MrfJ is a bacterial protein, and it served here as the target for an antibody Fv. The site was a largely helical surface with adjoining loops, where hydrophobic side chains lay among histidines and acidic residues.

Target sequence: METEYIYFCVGTRIKEKRKYLGLSIVRLAEDMGITQQQFNRYERGTSRISIHYLMYLAEMFHVPVDYFFDQE

Starting Fv: VH: EVQLVQSGAEVKKPGSSVKVSCKASGGTISNHVISWVRQAPGQGLEWMGGILPIIGTINYAQKFQGRVTITADESTSTAYMELSSLRSEDTAVYYCARGGLDILNLESWGQGTLVTVSS VL: NFMLTQPHSVSESPGKTVTISCTRSSGDIGIPFVYWYQQRPGSAPTTVIYRNTERPSGVPDRFSGSIDSSSNSASLTISGLKTEDEADYYCQSHDLPAQELVFGGGTKLTVL

Backbone model:
Amino acid sequence: METEYIYFCVGTRIKEKRKYLGLSIVRLAEDMGITQQQFNRYERGTSRISIHYLMYLAEMFHVPVDYFFDQE
Amino acid sequence: EVQLVQSGAEVKKPGSSVKVSCKASGGTISNHVISWVRQAPGQGLEWMGGILPIIGTINYAQKFQGRVTITADESTSTAYMELSSLRSEDTAVYYCARGGLDILNLESWGQGTLVTVSS
Amino acid sequence: NFMLTQPHSVSESPGKTVTISCTRSSGDIGIPFVYWYQQRPGSAPTTVIYRNTERPSGVPDRFSGSIDSSSNSASLTISGLKTEDEADYYCQSHDLPAQELVFGGGTKLTVL
């Protein structure tokens, strides 16, 4: 599937896990050195998240990177 | 368990390029970060860059930007690192390393490839 | 960009305890996590500590990691030293703004 769809799926999984863990966008964005608006763009898939930010989120969420690409 | 097997040692002249391969057997590379790390003789570890093949995202260390090219072939489970404009300071052992499923550590390492740059 | 500074070498007798420090020059240590690698002569590195304090399966419990925010450092502590522990040790973390992995300079551990 297209690159845009991949990042939409990744963003959806980020948002789902963040909410499940009760983590705030403010804290995560601060750690990443980005704005809350940029974090929101990652969650909506309207901006392409980098390897290092995805690695950081996998660390914080305690999930393998597959989590972000696995729909089932 | 995954094994990373790298291409053999190379001797290169200054100004040339080298391309090192890293084949994963017993596993895949698609959903793992594949990093390249070098170690000059008697020196420490230095990260050069990495690739996450499933989304095609690549990051290069600033020091190597413009000289390093990292690619992956998912069909053969092989990653590649090419370093151009070689200098004597580039003499080092070059390692590939695959992150685990959590992608956060360099869990599996290749055996290393010695690249010697000399006149 | 930040640096991770380690002592160049440490030594200690078998059965004793050694601590290897890893000091971060700017920004807070442990965010993102710190990893520790062991490299025996002629071999590729292997992970001994991940996520600041966790041990991978197969790593003896005499290896431990810690974070000290007051000195802005991570530490690898090896108790009950064995001659097989003689190796180079590297700490590693991520520089998220710079999009890079950062290694410490390495510490040579000698077991006398």

All structures and binding effects described here were computed, not measured. Residues are numbered sequentially along each chain, without an antibody numbering scheme. Binder residues carry the prefix VH or VL, and residues without a prefix belong to the target.

In the starting model, CDR-H2 lay against Ile6, Tyr7, Ile51 and Phe69, while CDR-H3 reached from Met55 to Val65. The VL loops met the surface around His52, Tyr56 and Glu59. Each design was made from, and compared with, the best design up to that point, called the parent.

## Design 1: VH Ile58Thr

For the VH Ile58Thr variant, predicted affinity held steady. The CDR-H2 isoleucine had only grazed Ile51, and threonine made no consistent target contact, although neighbouring VH Asn59 now rested against Ile51. The position appeared peripheral to the interface, and the change was not kept.

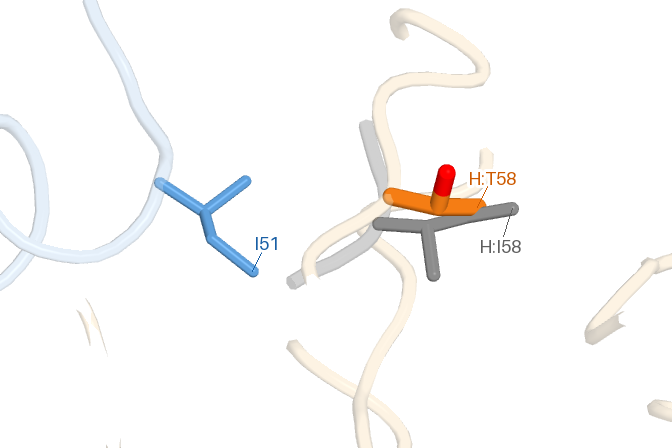
VH Ile58Thr near target Ile51, with the old side chain in gray, the new one in orange and the target in blue. The close-ups each come from a single predicted structure, whose polar contacts are dashed; the description keeps to bonds found in a majority of the models.

## Design 2: VH Ile103Thr

When VH Ile103Thr was applied, predicted binding went up sharply. The CDR-H3 isoleucine had packed against Met55 and Ala58, whereas threonine formed a hydrogen bond to Glu59. VL Arg51 also left His62 to form a salt bridge with Glu59, and VH Leu104 shifted from Glu59 to Tyr56. A carboxylate within an interface needs polar partners to replace water, and supplying them probably explained the gain. This design became the parent.

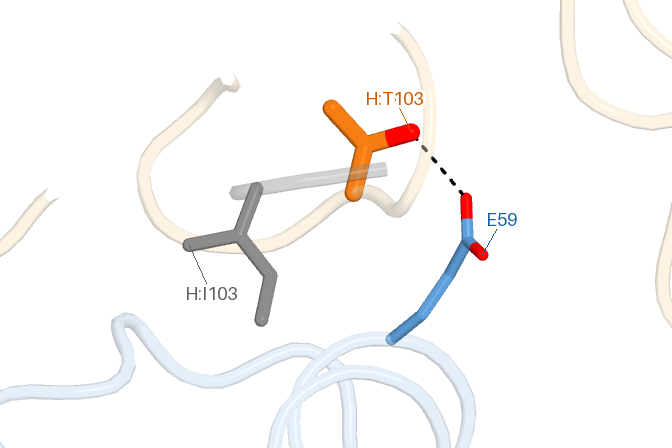
VH Ile103Thr beside target Glu59, with the old binder superposed on the new pose.

## Design 3: VH Asp102Tyr

Modelled binding deteriorated after VH Asp102Tyr. The aspartate had lightly touched residues between Ala58 and Pro64. Tyrosine settled against Val63 and Pro64, but the hydrogen bond from VH Thr103 to Glu59 disappeared, as did CDR-L1 contacts with Asp31 and Met60. The bulky ring may have gained its packing at the expense of the surrounding fit. The parent was retained.

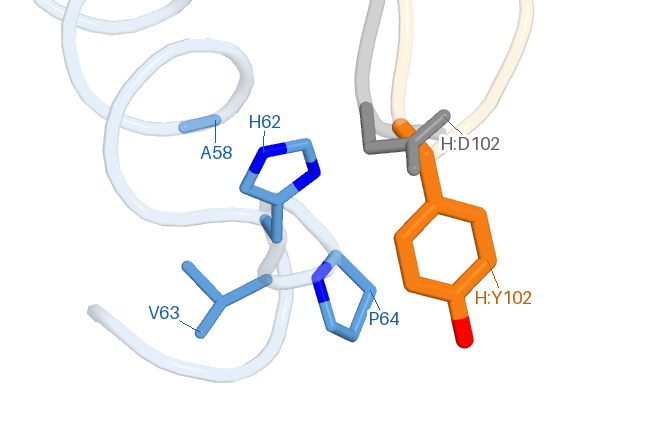
VH Asp102Tyr with target Ala58, His62, Val63 and Pro64.

## Design 4: VL Tyr35Arg

VL Tyr35Arg left the Fv a weaker predicted binder and was not kept. A salt bridge to Glu59 replaced the tyrosine's hydrogen bond. However, VH Thr103 lost its own bond to Glu59, VH Asn31 its bond to Asp66, and VH Leu101 its packing with Pro64. With VL Arg51 already nearby, a second arginine may have crowded the glutamate's other partners.

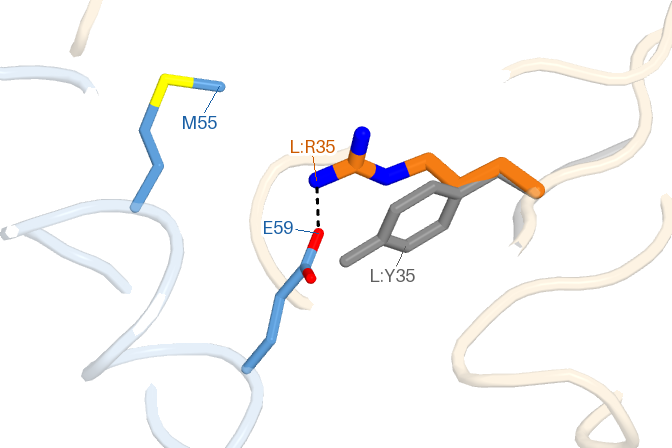
VL Tyr35Arg with target Met55 and Glu59, the old binder overlaid on the new pose.

## Design 5: VL Tyr35Arg and VL Gln99Leu

For the variant combining VL Tyr35Arg and VL Gln99Leu, computed affinity declined steeply. The new arginine again paired with Glu59, and this time VL Arg51 lost its salt bridge. In CDR-L3, leucine kept the backbone hydrogen bond to His52 and lay against His52 and Tyr53, but could not reproduce glutamine's bond to Ser50. The decline exceeded that of VL Tyr35Arg alone, suggesting that the polar glutamine mattered, at least in this combination. Neither change was kept.

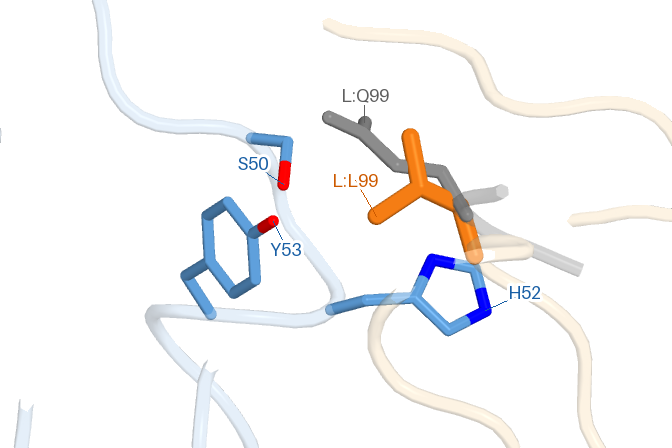
VL Gln99Leu with target Ser50, His52 and Tyr53.

## Design 6: VL Arg51Glu and VL Glu100Tyr

When VL Arg51Glu and VL Glu100Tyr were applied, predicted binding went down greatly. In the parent, VL Arg51 had formed a salt bridge with Glu59, and VL Glu100 had only brushed His52. The variant could not be placed reliably on the target, so its contacts were unknown. Repulsion between the new glutamate and Glu59 was plausible, but neither change was tested alone. The parent stood.

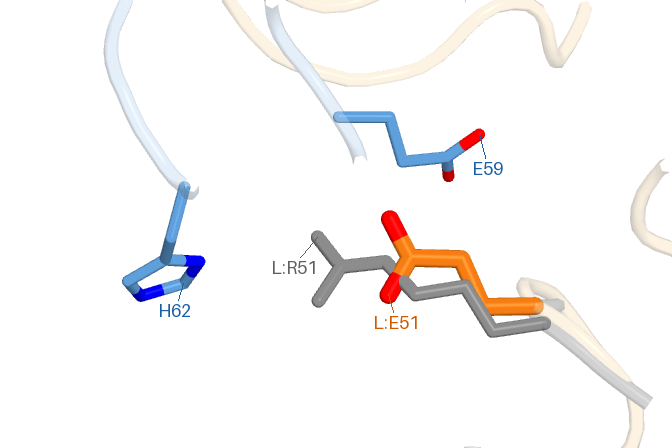
VL Arg51Glu near target Glu59 and His62, with the variant superposed on the parent's pose.

## Design 7: VH Ile51Met

Computed binding remained comparable after VH Ile51Met. Both the old and new CDR-H2 side chains made only marginal contact with target Ile51, so exchanging one hydrophobic residue for another apparently altered little at the interface. The change was not carried forward.

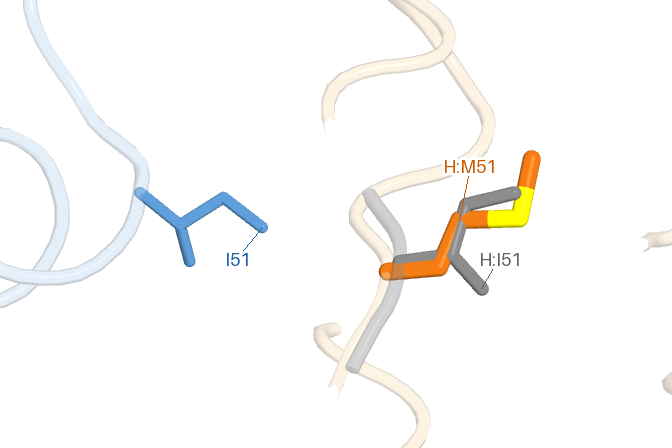
VH Ile51Met beside target Ile51.

## Design 8: VH Leu101Glu and VL Gln99Thr

VH Leu101Glu with VL Gln99Thr left the Fv a weaker binder in the model. Glutamate preserved the leucine's packing with Pro64 and its main-chain hydrogen bond to Val65, but put a charge against a nonpolar ring. The shorter threonine kept the His52 contacts and lost the bond to Ser50. Either effect could have contributed, and the pair was set aside.

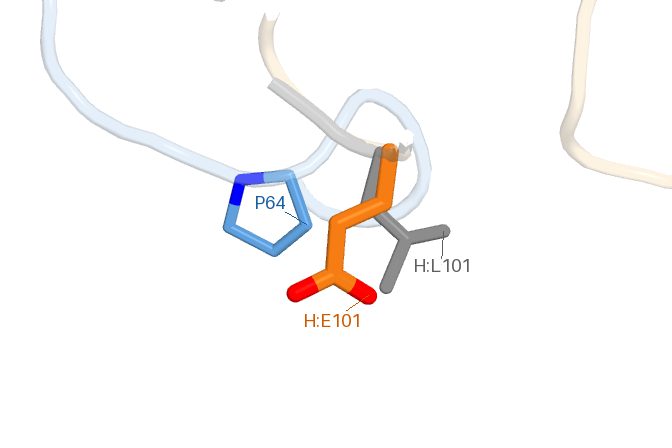
VH Leu101Glu beside target Pro64.

## Design 9: VH Thr57Leu

For the VH Thr57Leu variant, predicted affinity improved. The CDR-H2 threonine had hydrogen-bonded to Tyr7 and packed against Ile51, and leucine retained only the packing. A larger aliphatic side chain probably suited this hydrophobic patch well enough to outweigh the lost bond, although the contacts alone did not establish this. This design became the parent, carrying VH Ile103Thr with it.

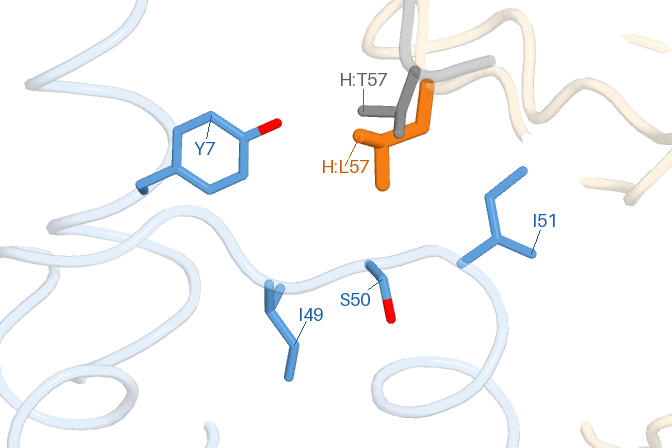
VH Thr57Leu with target Tyr7, Ile49, Ser50 and Ile51.

## Design 10: VH Asn31Lys and VL Pro97Ser

With VH Asn31Lys and VL Pro97Ser applied, modelled binding went down. In CDR-H1, lysine exchanged asparagine's hydrogen bond to Asp66 for a salt bridge. The proline had skimmed Met32, Gly33 and Tyr53, whereas serine made no lasting contact. Greater freedom in CDR-L3 or the cost of ordering a long lysine might have been responsible, but the two were not separated. Neither change was kept.

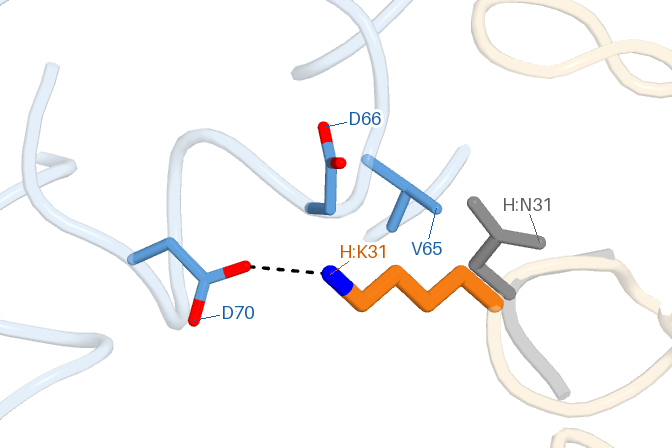
VH Asn31Lys with target Val65, Asp66 and Asp70.

## Design 11: VL Arg51Ser

Predicted binding remained comparable after VL Arg51Ser. The CDR-L2 salt bridge to Glu59 gave way to a hydrogen bond from serine, and VH Thr103 gained packing against the same glutamate. A neutral polar partner therefore seemed sufficient here, with no requirement for a positive charge. The parent was unchanged.

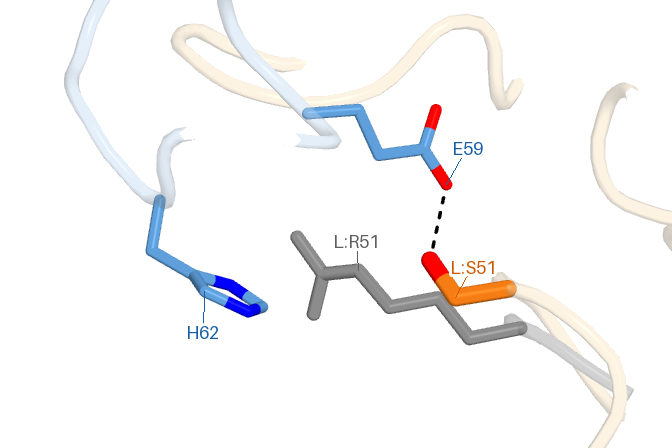
VL Arg51Ser with target Glu59 and His62.

## Design 12: VH Leu101Glu and VH Asp102Tyr

VH Leu101Glu together with VH Asp102Tyr made the Fv a weaker predicted binder. Glutamate still lay against Pro64, and tyrosine covered His62, Val63 and Pro64. However, the main-chain hydrogen bonds from VH Leu101 to Val65 and from VH Asp102 to Glu59 were both lost. Side-chain packing apparently did not compensate for a less well anchored CDR-H3, and the parent was retained.

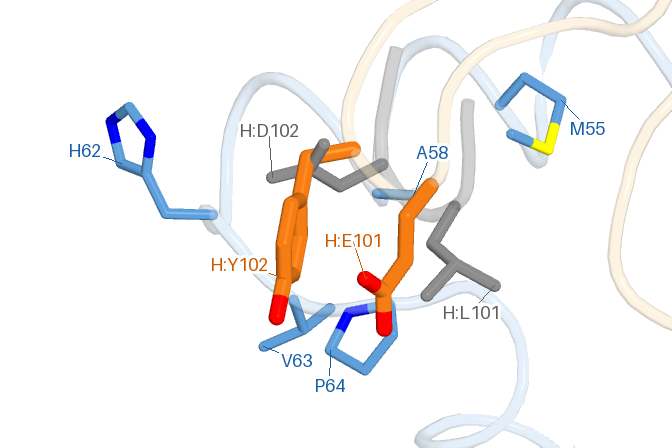
VH Leu101Glu and VH Asp102Tyr with target Met55, Ala58, His62, Val63 and Pro64.

## Design 13: VH Asp102Tyr

For VH Asp102Tyr alone, now in the parent containing VH Leu57, computed affinity declined. The ring again lay across His62, Val63 and Pro64, while the main-chain bond to Glu59 was lost, along with CDR-L1 packing against Tyr56 and Met60. As in design 3, a large residue here seemed to disturb the seating of the neighbouring VL loop. The change was dropped.

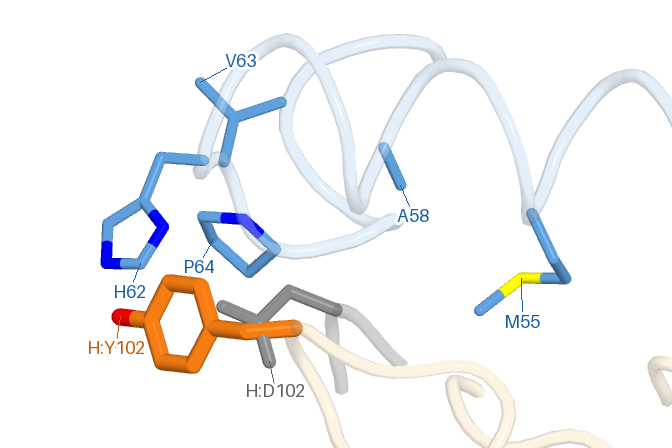
VH Asp102Tyr with target Met55, Ala58, His62, Val63 and Pro64.

## Design 14: VH Gly50Lys and VL Arg51Gly

When VH Gly50Lys and VL Arg51Gly were introduced, predicted binding fell sharply, and the pair was discarded. No dependable bound arrangement emerged, so any explanation was tentative. VH Gly50 had been just within reach of Ile51, and there may have been no room for a long, charged lysine. Glycine at VL 51, unlike arginine or serine, also offered no side-chain partner for Glu59.

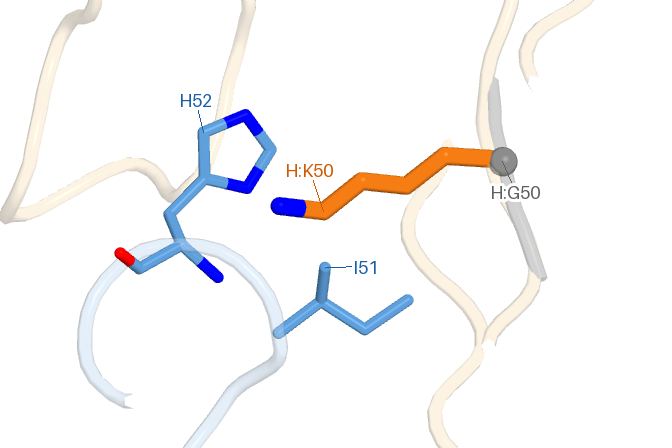
VH Gly50Lys near target Ile51 and His52, with the variant superposed on the parent's pose.

## Design 15: VH Leu57Tyr

Modelled binding deteriorated after VH Leu57Tyr. Tyrosine kept the contact with Ile51 and extended to Tyr7 and Arg48, while VL Glu100 gained a backbone hydrogen bond to His52. These added contacts did not explain the decline. The patch may have accommodated leucine's shape better than a rigid ring with a polar tip. Leucine was retained.

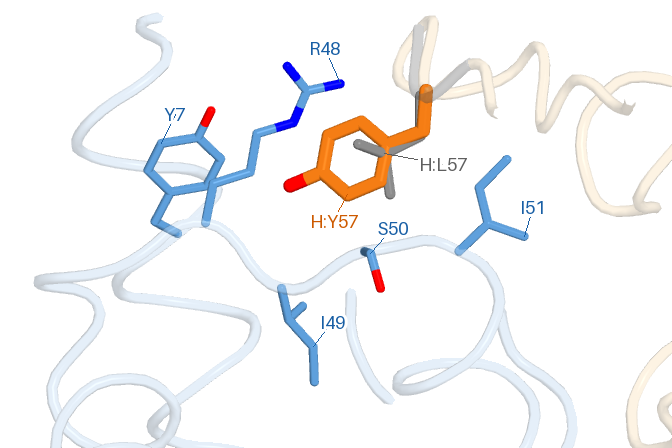
VH Leu57Tyr with target Tyr7, Arg48, Ile49, Ser50 and Ile51.

## Design 16: VH Leu104Tyr

VH Leu104Tyr left the Fv about as good a binder by prediction. The CDR-H3 leucine had rested against Met55 and Tyr56. Tyrosine kept Met55, gave up Tyr56, reached Ile51 and His52, and made a backbone hydrogen bond to Glu59. Gains and losses seemed to balance, and the change was not adopted.

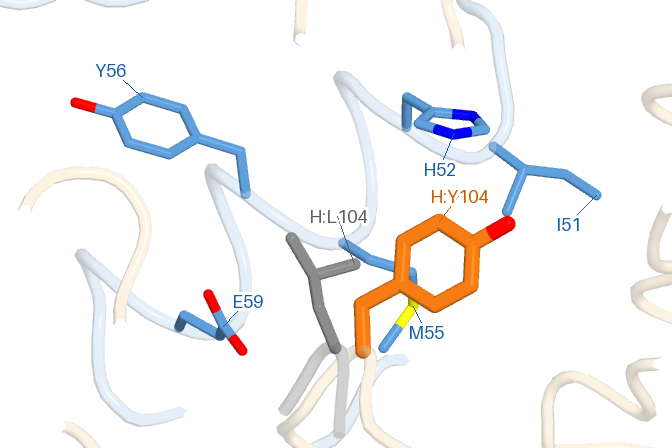
VH Leu104Tyr with target Ile51, His52, Met55, Tyr56 and Glu59.

## Design 17: VL His94Tyr and VL Leu101Glu

For the variant with VL His94Tyr and VL Leu101Glu, predicted affinity improved. In the parent, both CDR-L3 residues had made only glancing contact with His52. Tyrosine now packed against His52 and Tyr56, and glutamate lay against His52 and hydrogen-bonded to it. Elsewhere, VH Thr103 gained packing with Glu59, and VL Gln99 lost a backbone hydrogen bond to His52. Giving the histidine both aromatic and polar partners probably helped, although neither change could be credited alone. This design became the parent.

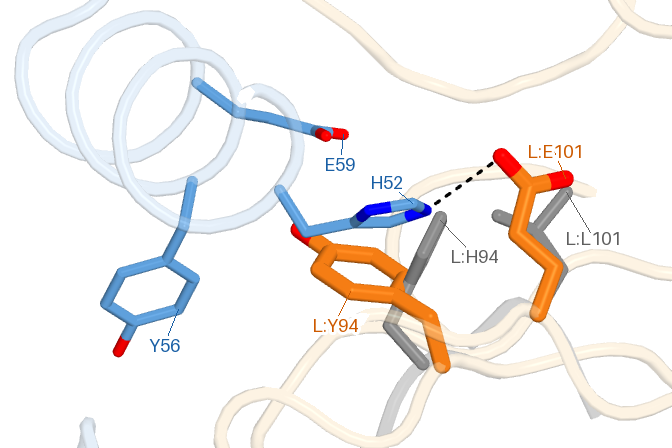
VL His94Tyr and VL Leu101Glu with target His52, Tyr56 and Glu59.

## Design 18: VH Leu101Ile

When VH Leu101Ile was applied, computed binding stayed flat. Isoleucine preserved both the packing with Pro64 and the main-chain bond to Val65, although VH Leu52 lost its contact with Val65. Either aliphatic isomer appeared to serve, and the parent was kept.

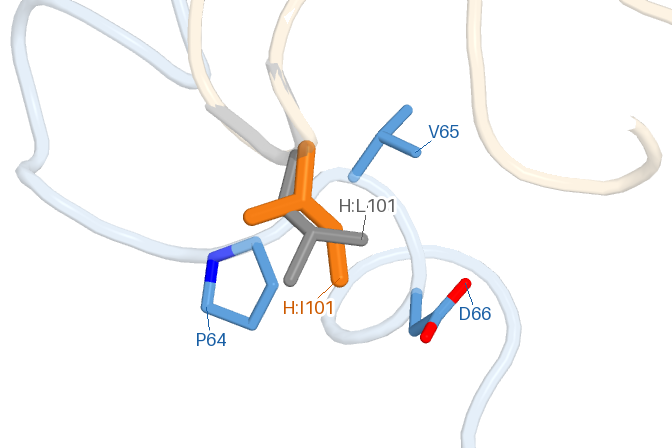
VH Leu101Ile with target Pro64, Val65 and Asp66.

## The resulting Fv and the target's preferences

Design 17 was the best overall and was predicted to bind far better than the starting Fv. It carried VH Thr57Leu, VH Ile103Thr, VL His94Tyr and VL Leu101Glu, and its interface was modelled with confidence.

Final Fv: VH: EVQLVQSGAEVKKPGSSVKVSCKASGGTISNHVISWVRQAPGQGLEWMGGILPIIGLINYAQKFQGRVTITADESTSTAYMELSSLRSEDTAVYYCARGGLDTLNLESWGQGTLVTVSS VL: NFMLTQPHSVSESPGKTVTISCTRSSGDIGIPFVYWYQQRPGSAPTTVIYRNTERPSGVPDRFSGSIDSSSNSASLTISGLKTEDEADYYCQSYDLPAQEEVFGGGTKLTVL

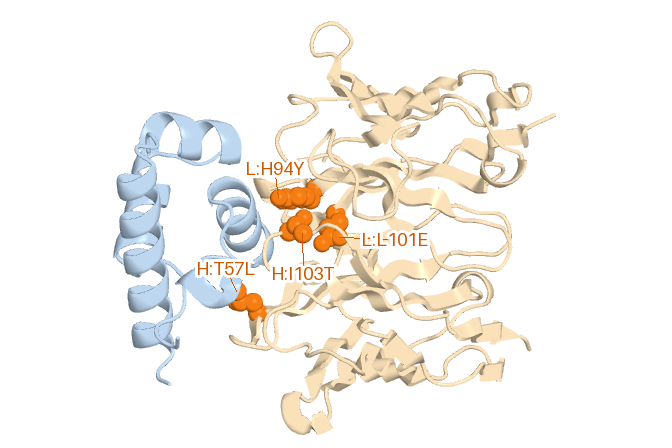
The whole final complex, with the target in pale blue, the binder in pale orange and the side chains that differ from the start as orange spheres.

The predictions favored polar partners around Glu59: threonine at VH 103, tyrosine at VL 35, and arginine or serine at VL 51. At the hydrophobic patch around Ile51 and Phe69, they favored an aliphatic CDR-H2 surface, with leucine preferred to threonine or tyrosine at VH 57. Around Ser50, His52 and Tyr56, the preferred arrangement combined VL Gln99 with the pair VL Tyr94 and VL Glu101. CDR-H3 was anchored by main-chain bonds from VH Asp102 and from leucine or isoleucine at VH 101, while VH 104 accepted leucine or tyrosine.

The predictions disfavored tyrosine at VH 102 and arginine at VL 35. On the less certain evidence of paired changes, they also argued against lysine at VH 50, glutamate or glycine at VL 51, and replacement of VL Gln99. An added salt bridge or aromatic contact was not enough by itself, and the favored side chains matched the local chemistry while leaving the hydrogen bonds around Glu59 intact.